A tryptophan, the only one in the target's sequence, sits on a helix beside a strip of aromatic and aliphatic side chains that runs out to an exposed strand. The target is the oligosaccharyl transferase subunit Ost3/OST6 from Mortierellaceae, possibly just one domain of it. A 73-residue minibinder lays a helix across this site and pairs one of its own strands with the target's.

Target sequence: MPFMALAQAPDPLSDKIAVLQATAMAHNGIIQLDSNSFDNMLSKPRNYSVVVLFTAMSPEFKCIPCKNFDPEFKLVASSWSKIPDRKRLFFGIVDFKDGQQVFQKFGMVSAPSLLYFPTGDSNQELPDFDRFDFNSR

Starting binder: MEYTISSDEENRIIEVEFPPEEDVSLAVILFIDASRTYGARRAKYRRENGRKYLTFTVENENVFRKLLEYFEQ

Predicted structure:
């Protein structure tokens, strides 16, 4: 029989964070997302924060702001990953080609945009994110 | 590295103006920091007459005051 397991059920969030960290390290601080991996990454409980770039890089969209912003976002992501004392924050990118269901869920009618998702518990019911939009050309 | 701050207390809007040479990456960093620390609900980035602006719309007065203090340091 277990002692008082006062610290410890296994912590599946630690396993999830380890996978996210490895993915980000392999891709210079960026986690590429499709609709399924977006839902998995952002599911609650979440003891890490996420900023997600919503973009549309396929040539048929001719999204010049997407093309111009992509390297700037990646620069922020790579710079952030080098700061050891910052709170856990992951940088994701979801392209419209791969994440149409996510775009629809959040009412994303333009690109590029960022959503910032703070930490959250599994029983919280609020849509808890902050939004950064480009407002002109 | 240089920006200026203005605010509209009635509408709880804080605006950051950047010089034209400033890359949007600084605006993104400010957005992330504001969101992590204060919950700065909505930010909009625009270019106008060669100037660059980041505008925060804040949902309550307590967050507005804290965010304004952050930018005015």
């Amino acid at each position: 029989m277990p002692f008082m397991a006062l610290a410890q059920a296994p912590d599946p969030l630690s396993d999830k964070i380890a996978v996210l960290q490895a993915t980000a390290m392999a891709h210079n601080g960026i986690i590429q997302l499709d609709s399924n991996s977006f839902d998995n990454m952002l599911s609650k409980p979440r003891n890490y924060s996420v900023v997600v770039l919503f973009t549309a890089m396929s040539p048929e969209f001719k999204c010049i702001p997407c093309k111009n912003f992509d390297p700037e976002f990646k620069l922020v992501a790579s710079s952030w990953s080098k700061i050891p004392d910052r709170k856990r924050l992951f940088f994701g990118i979801v392209d419209f080609k791969d994440g149409q269901q996510v775009f629809q869920k959040f009412g994303m009618v333009s690109a590029p945009s960022l959503l910032y998702f703070p930490t959250g518990d599994s029983n919280q019911e609020l849509p808890d994110f902050d939004r950064f939009d480009f407002n002109s050309r | 590295m240089e920006y200026t701050i203005s605010s509209d207390e009635e509408n709880r809007i804080i605006e950051v103006e950047f010089p034209p040479e400033e890359d949007v990456s600084l605006a993104v960093i400010l957005f992330i920091d504001a969101s992590r620390t204060y919950g700065a609900r909505r930010a909009k980035y625009r270019r106008e007459n060669g100037r660059k602006y980041l505008t925060f719309t804040v949902e309550n007065e307590n967050v507005f005051r804290k965010l304004l203090e952050y930018f005015e340091q």

All structures and binding outcomes here come from computer prediction, not from experiment. Each design makes two substitutions in the binder and is compared with the current lead, initially the starting binder.

## Design 1: positions 42 and 44

Phenylalanine goes in place of Arg42, which lies against target Arg131 and forms a salt bridge with Asp133. Glutamine goes in place of Lys44, its strand neighbor touching target Asn135.

The design is predicted to bind worse. Both new residues keep their packing partners, but the salt bridge disappears and the binder's helix loses several contacts. Arginine's attraction to Asp133 may outweigh its repulsion from Arg131.

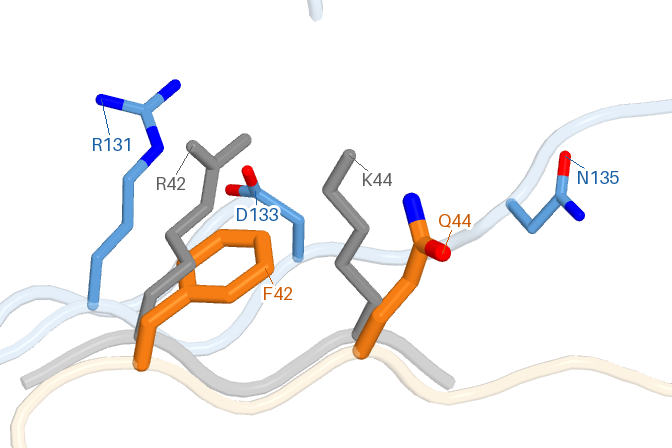
Phenylalanine in place of Arg42 and glutamine in place of Lys44 near target Arg131, Asp133 and Asn135, with old side chains gray, new ones orange and target residues blue. Dashes in these pictures mark polar contacts in a single prediction; the description keeps to bonds found in a majority of the models.

## Design 2: positions 24 and 41

Proline in place of Val24 alters a helix residue touching target Phe69, Glu72 and Phe134. Lysine in place of Arg41 alters a strand residue that bonds to target Asp128, Asp130 and the nearby backbone.

Predicted binding is far worse. Pro24 no longer reaches Phe134, and Lys41 keeps only one salt bridge, to Asp130. Either loss could contribute.

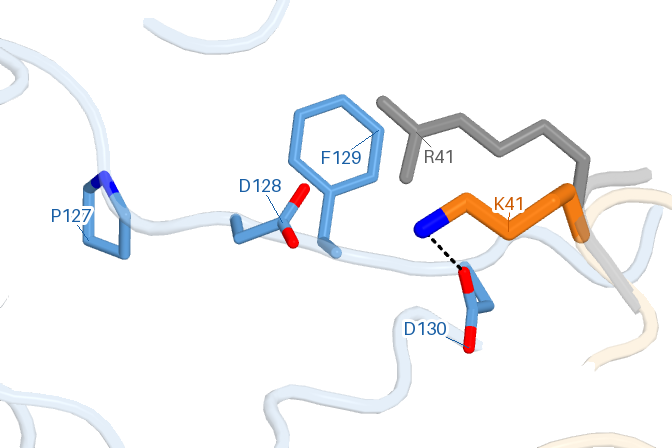
Lysine in place of Arg41, with target Pro127, Asp128, Phe129 and Asp130.

## Design 3: positions 31 and 43

Tyrosine goes in place of Phe31, which nestles among target Leu114, Tyr116 and residues 130 to 132. Leucine goes in place of Ala43, whose backbone pairs with target Arg131 and Asp133 and which touches Phe132.

This pair is predicted to bind far worse, and no reliable binding arrangement emerges. Enlarging two residues beside Phe132 may crowd the interface.

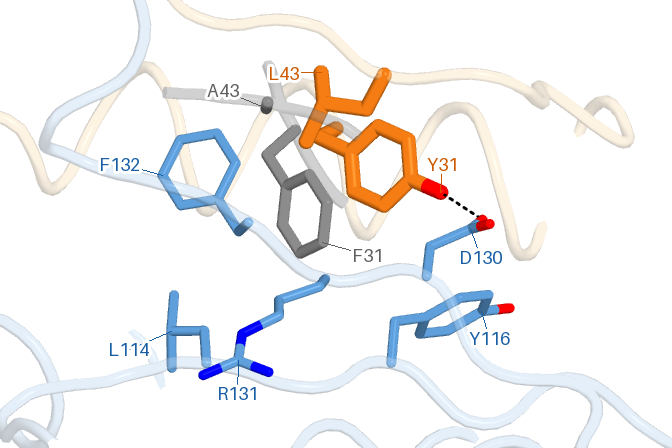
Tyrosine in place of Phe31 and leucine in place of Ala43, with target Leu114, Tyr116 and Phe132.

## Design 4: positions 25 and 31

Histidine in place of Ser25, which grazes target Glu72 and Val76, accompanies tyrosine in place of Phe31 in the same pocket.

The result is predicted to bind far worse. Yet His25 hydrogen-bonds to Glu72, and Tyr31 keeps its packing while bonding to the backbone of Tyr116 and Asp130. The contacts do not explain the drop, though burying a hydroxyl may be costly.

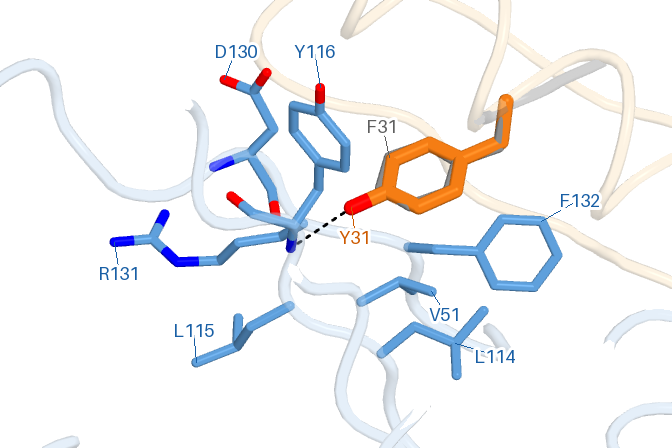
Tyrosine in place of Phe31, with target Leu114, Tyr116, Asp130 and Phe132.

## Design 5: positions 36 and 41

Methionine goes in place of Arg36, a helix residue lying on target Trp80 and Tyr116 near the like charge of Arg86. Glycine in place of Arg41 removes the side chain that reaches target Asp128 and Asp130.

Predicted binding is about the same, so the lead stands. The binder shifts, and Met36 adds contacts with target Lys87 and Leu89. Gains there may offset the lost salt bridges.

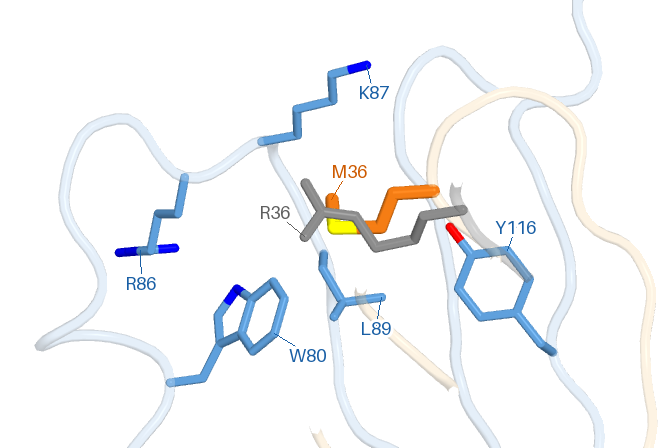
Methionine in place of Arg36, with target Trp80, Arg86, Lys87, Leu89 and Tyr116.

## Design 6: positions 35 and 46

Alanine goes in place of Ser35, a helix residue that touches target Tyr116 and hydrogen-bonds to Asp130. Glutamate goes in place of Arg46, which brushes target Asn135 and Ser136.

The design is predicted to bind far worse, with no dependable placement on the target. Losing the serine's hydrogen bond is a plausible cause, though the charge reversal could also matter.

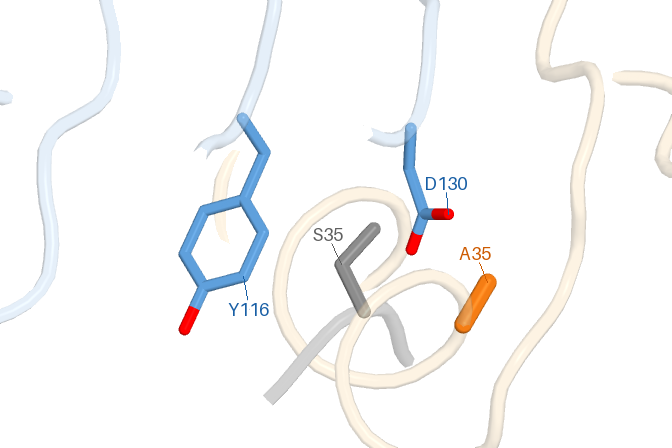
Alanine in place of Ser35, overlaid on the earlier design's pose, with target Tyr116 and Asp130.

## Design 7: positions 36 and 59

Methionine in place of Arg36, beside target Trp80, now comes with arginine in place of Glu59, a loop residue with no consistent target contact.

This combination is predicted to bind better and becomes the current lead. Met36 touches Trp80, Lys87 and Tyr116, while Arg59 forms salt bridges with target Asp128 and Asp130, the latter at the expense of binder Arg41. Both changes plausibly improve the charge match, one removing a positive charge near Arg86 and the other adding one near the aspartates.

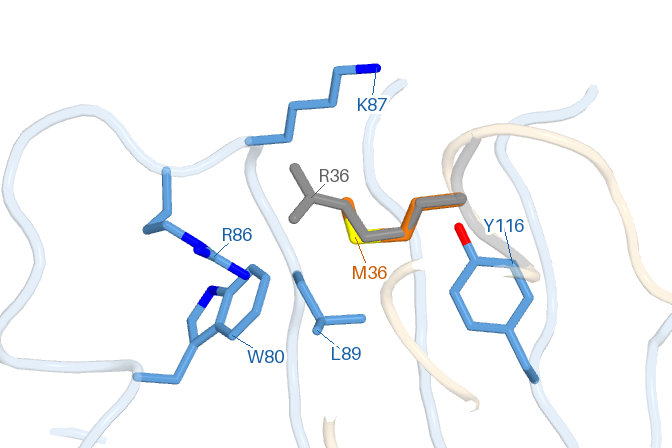
Methionine in place of Arg36, with target Trp80, Arg86, Lys87 and Tyr116.

## Design 8: positions 40 and 44

Valine goes in place of Ala40, a loop residue whose backbone bonds to target Asp130. Valine also goes in place of Lys44, which now only skims target Asp133 and Asn135.

Predicted binding is better, and this becomes the current lead, carrying all four substitutions forward. Val40 keeps the backbone bond and adds packing against Asp130, while Val44 rests on Asn135. Valine's preference for extended backbones may also steady the pairing strand.

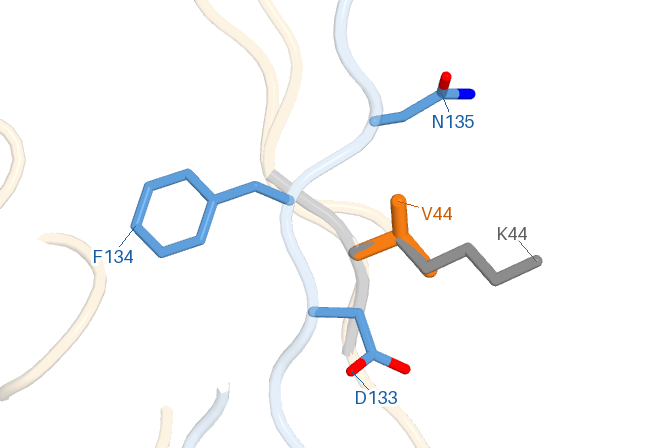
Valine in place of Lys44, with target Asp133, Phe134 and Asn135.

## Design 9: positions 36 and 43

Valine in place of Met36 shortens a side chain touching target Trp80, Lys87, Leu89 and Tyr116. Methionine in place of Ala43 lengthens one where the strands pair.

The design is predicted to bind far worse and finds no trustworthy pose. Valine may fall short of methionine's partners, and position 43 may lack room, as design 3 also suggests.

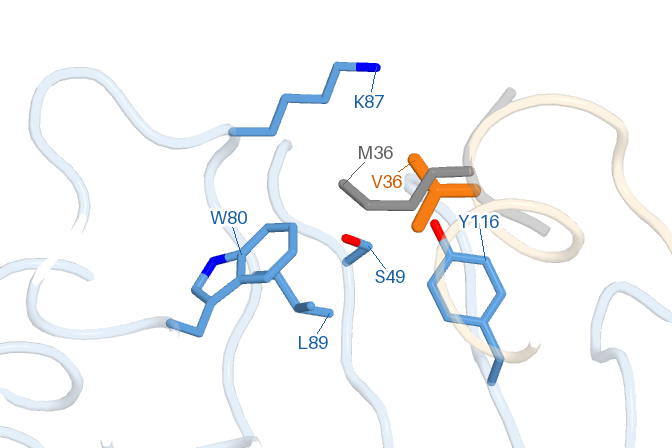
Valine in place of Met36, overlaid on the earlier design's pose, with target Trp80, Lys87, Leu89 and Tyr116.

## Design 10: positions 40 and 44

Glutamate goes in place of Val40, against target Asp130, and serine in place of Val44, against target Asn135.

Far worse binding is predicted. Ser44 hydrogen-bonds to Asn135, but packing is lost at both positions, as is the backbone bond from binder Arg41 to target Arg131. Glu40 probably suffers from placing one acid beside another.

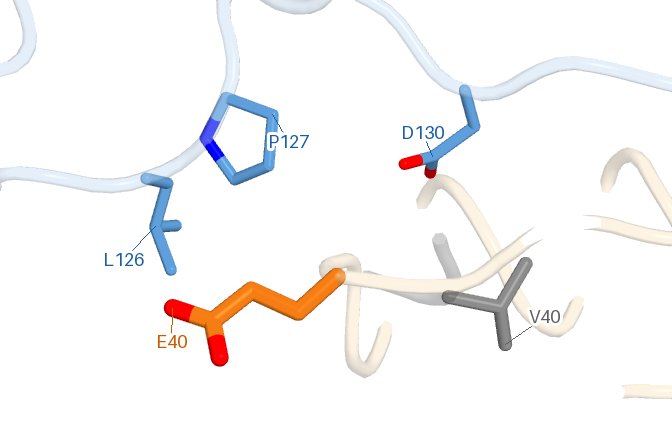
Glutamate in place of Val40, with target Leu126, Pro127 and Asp130.

## Design 11: positions 31 and 42

Leucine goes in place of Phe31, between target Tyr116 and Phe132. Glutamate goes in place of Arg42, the salt-bridge partner of target Asp133.

The pair is predicted to bind far worse, and its position on the target is uncertain. Leucine may fill the pocket less well than a flat ring, while glutamate would repel Asp133.

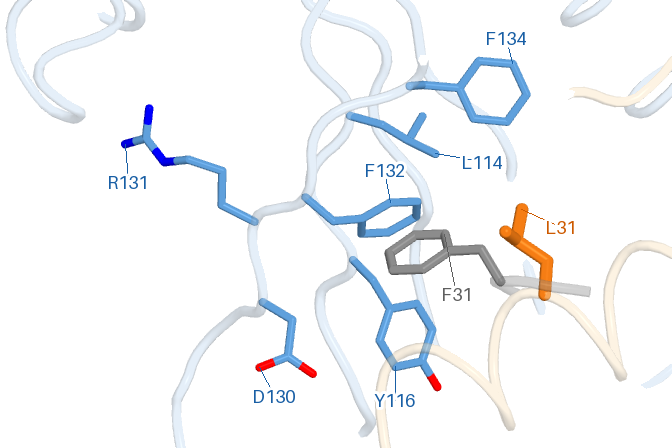
Leucine in place of Phe31, with target Leu114, Tyr116, Phe132 and Phe134.

## Design 12: positions 25 and 45

Threonine goes in place of Ser25, at the fringe of the target helix. Serine goes in place of Tyr45, which lies on target Phe132 and Phe134 and pairs through its backbone with Asp133 and Asn135.

This design is predicted to bind worse. Thr25 packs against target Glu72 and Val76, and Ser45 retains the tyrosine's partners. A serine covers much less of two phenylalanines, however, which may account for the decline.

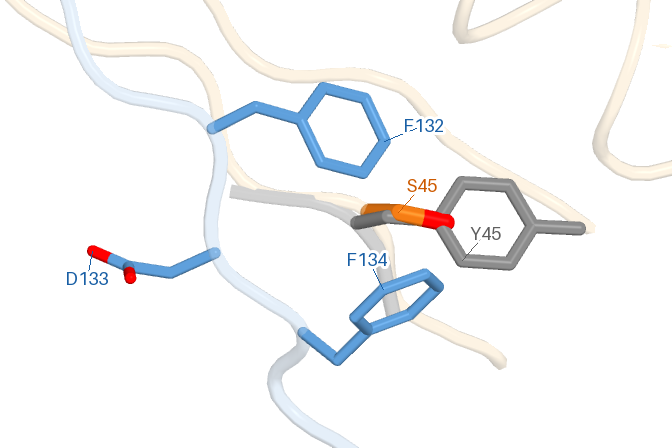
Serine in place of Tyr45, with target Phe132, Asp133 and Phe134.

## Design 13: positions 32 and 36

Serine goes in place of Ile32, a helix residue touching target Trp80 and Phe91. Lysine goes in place of Met36, one turn along and also on Trp80.

Binding is predicted to be far worse, with no convincing complex. Serine likely leaves the aromatic patch uncovered, and lysine returns a positive charge near target Arg86 and Lys87.

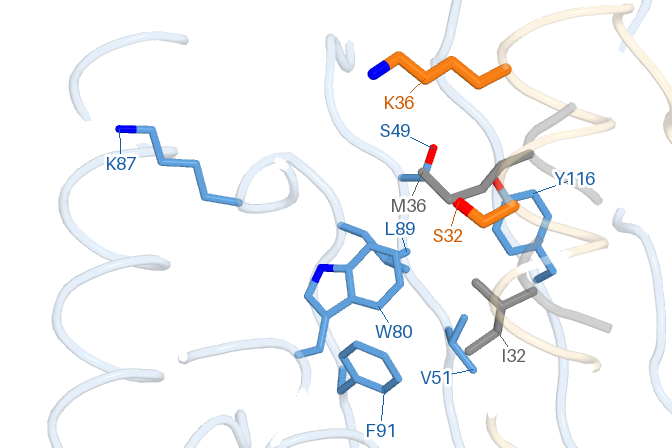
Serine in place of Ile32 and lysine in place of Met36, with target Trp80, Lys87, Leu89 and Phe91.

## Design 14: positions 32 and 44

Glutamate goes in place of Ile32, on target Trp80 and Phe91, and isoleucine in place of Val44, on target Asn135.

The prediction is for far worse binding. The binder docks differently, with Glu32 hydrogen-bonding to target Ser49 and Tyr116 and Ile44 meeting target Leu115. A charge probably cannot settle on the nonpolar patch that Ile32 covers.

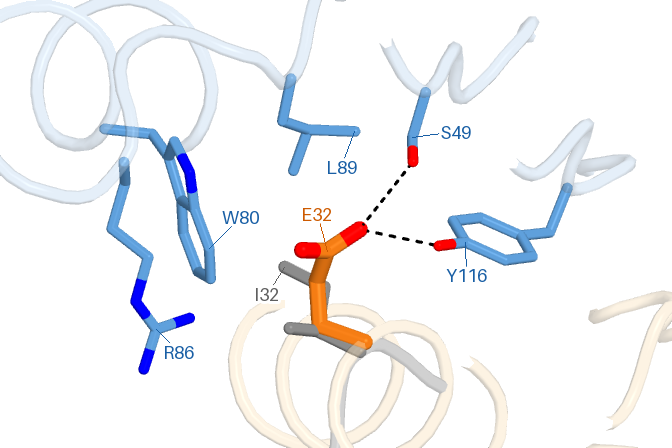
Glutamate in place of Ile32, with the old binder overlaid on the new pose, near target Ser49, Trp80, Leu89 and Tyr116.

## Design 15: positions 31 and 39

Serine goes in place of Phe31, in the pocket by target Leu114 and Phe132. Tyrosine goes in place of Gly39, a loop residue just reaching target Asp130.

This design is predicted to bind far worse and has no well-defined placement. Serine would leave the pocket largely empty, and the loop may need glycine's flexibility.

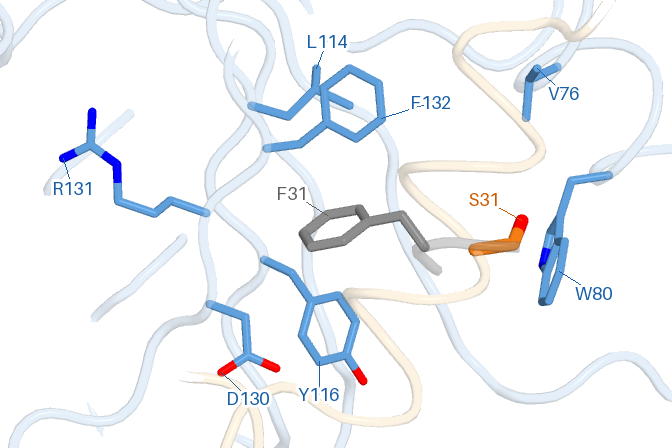
Serine in place of Phe31, overlaid on the earlier design's pose, with target Leu114, Tyr116 and Phe132.

## Design 16: positions 35 and 59

Valine goes in place of Ser35 and serine in place of Arg59. The old residues hold target Asp130 by a hydrogen bond and a salt bridge, respectively.

Predicted binding is far worse. Val35 touches only target Tyr116, Ser59 makes no lasting contact, and binder Val40 loses its backbone bond to Asp130. Depriving that aspartate of three polar partners is the likely reason.

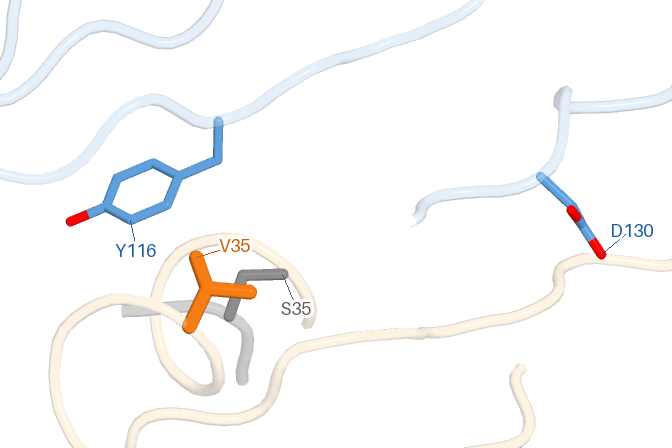
Valine in place of Ser35, with target Tyr116 and Asp130.

## Design 17: positions 23 and 47

Histidine goes in place of Asp23, a loop residue against the like-charged target Glu72. Leucine goes in place of Arg47, which lightly contacts target Asn135 and Arg137.

The design is predicted to bind about as well as the current lead, which stays. His23 hydrogen-bonds to Glu72, and Leu47 hardly meets the target. These peripheral positions may simply matter little.

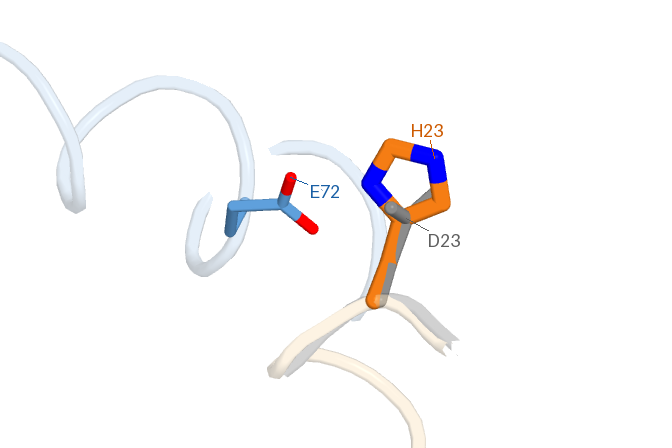
Histidine in place of Asp23, with target Glu72.

## What the predictions favor

The best design overall is design 8, with Met36, Val40, Val44 and Arg59. It is predicted to bind far better than the starting binder, and its interface is modelled with confidence.

Final binder: MEYTISSDEENRIIEVEFPPEEDVSLAVILFIDASMTYGVRRAVYRRENGRKYLTFTVRNENVFRKLLEYFEQ

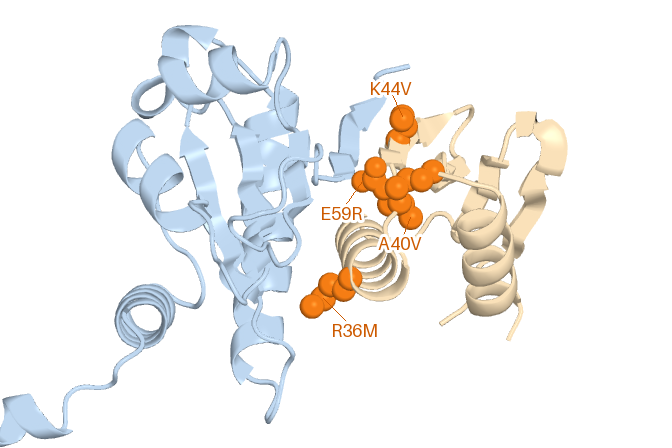
The final complex, with the target pale blue, the binder pale orange and side chains that differ from the start as orange spheres.

Because substitutions come in pairs, each position's preference is an inference. On the binder's helix, the predictions favor a nonpolar face: Val24, Val28 and Ile29 against the target helix, Phe31 between target Leu114, Tyr116 and Phe132, and Ile32 and a long, uncharged Met36 on target Trp80. Every design that replaces Phe31 or Ile32 is predicted to bind far worse.

Along the paired strands, they favor intact backbone bonds, Arg42 opposite target Asp133, a small Ala43, Val44 against target Asn135 and an aromatic Tyr45 over target Phe132 and Phe134. Around target Asp130, they favor a hydroxyl at binder position 35, valine at 40 and a positive charge at 59.

They disfavor acids at binder positions 40 and 42, bulk at 43, polar groups at 31 and 32, and positive charge at 36. An extra hydrogen bond is a poor guide on its own, since several designs gain one without any predicted improvement in binding.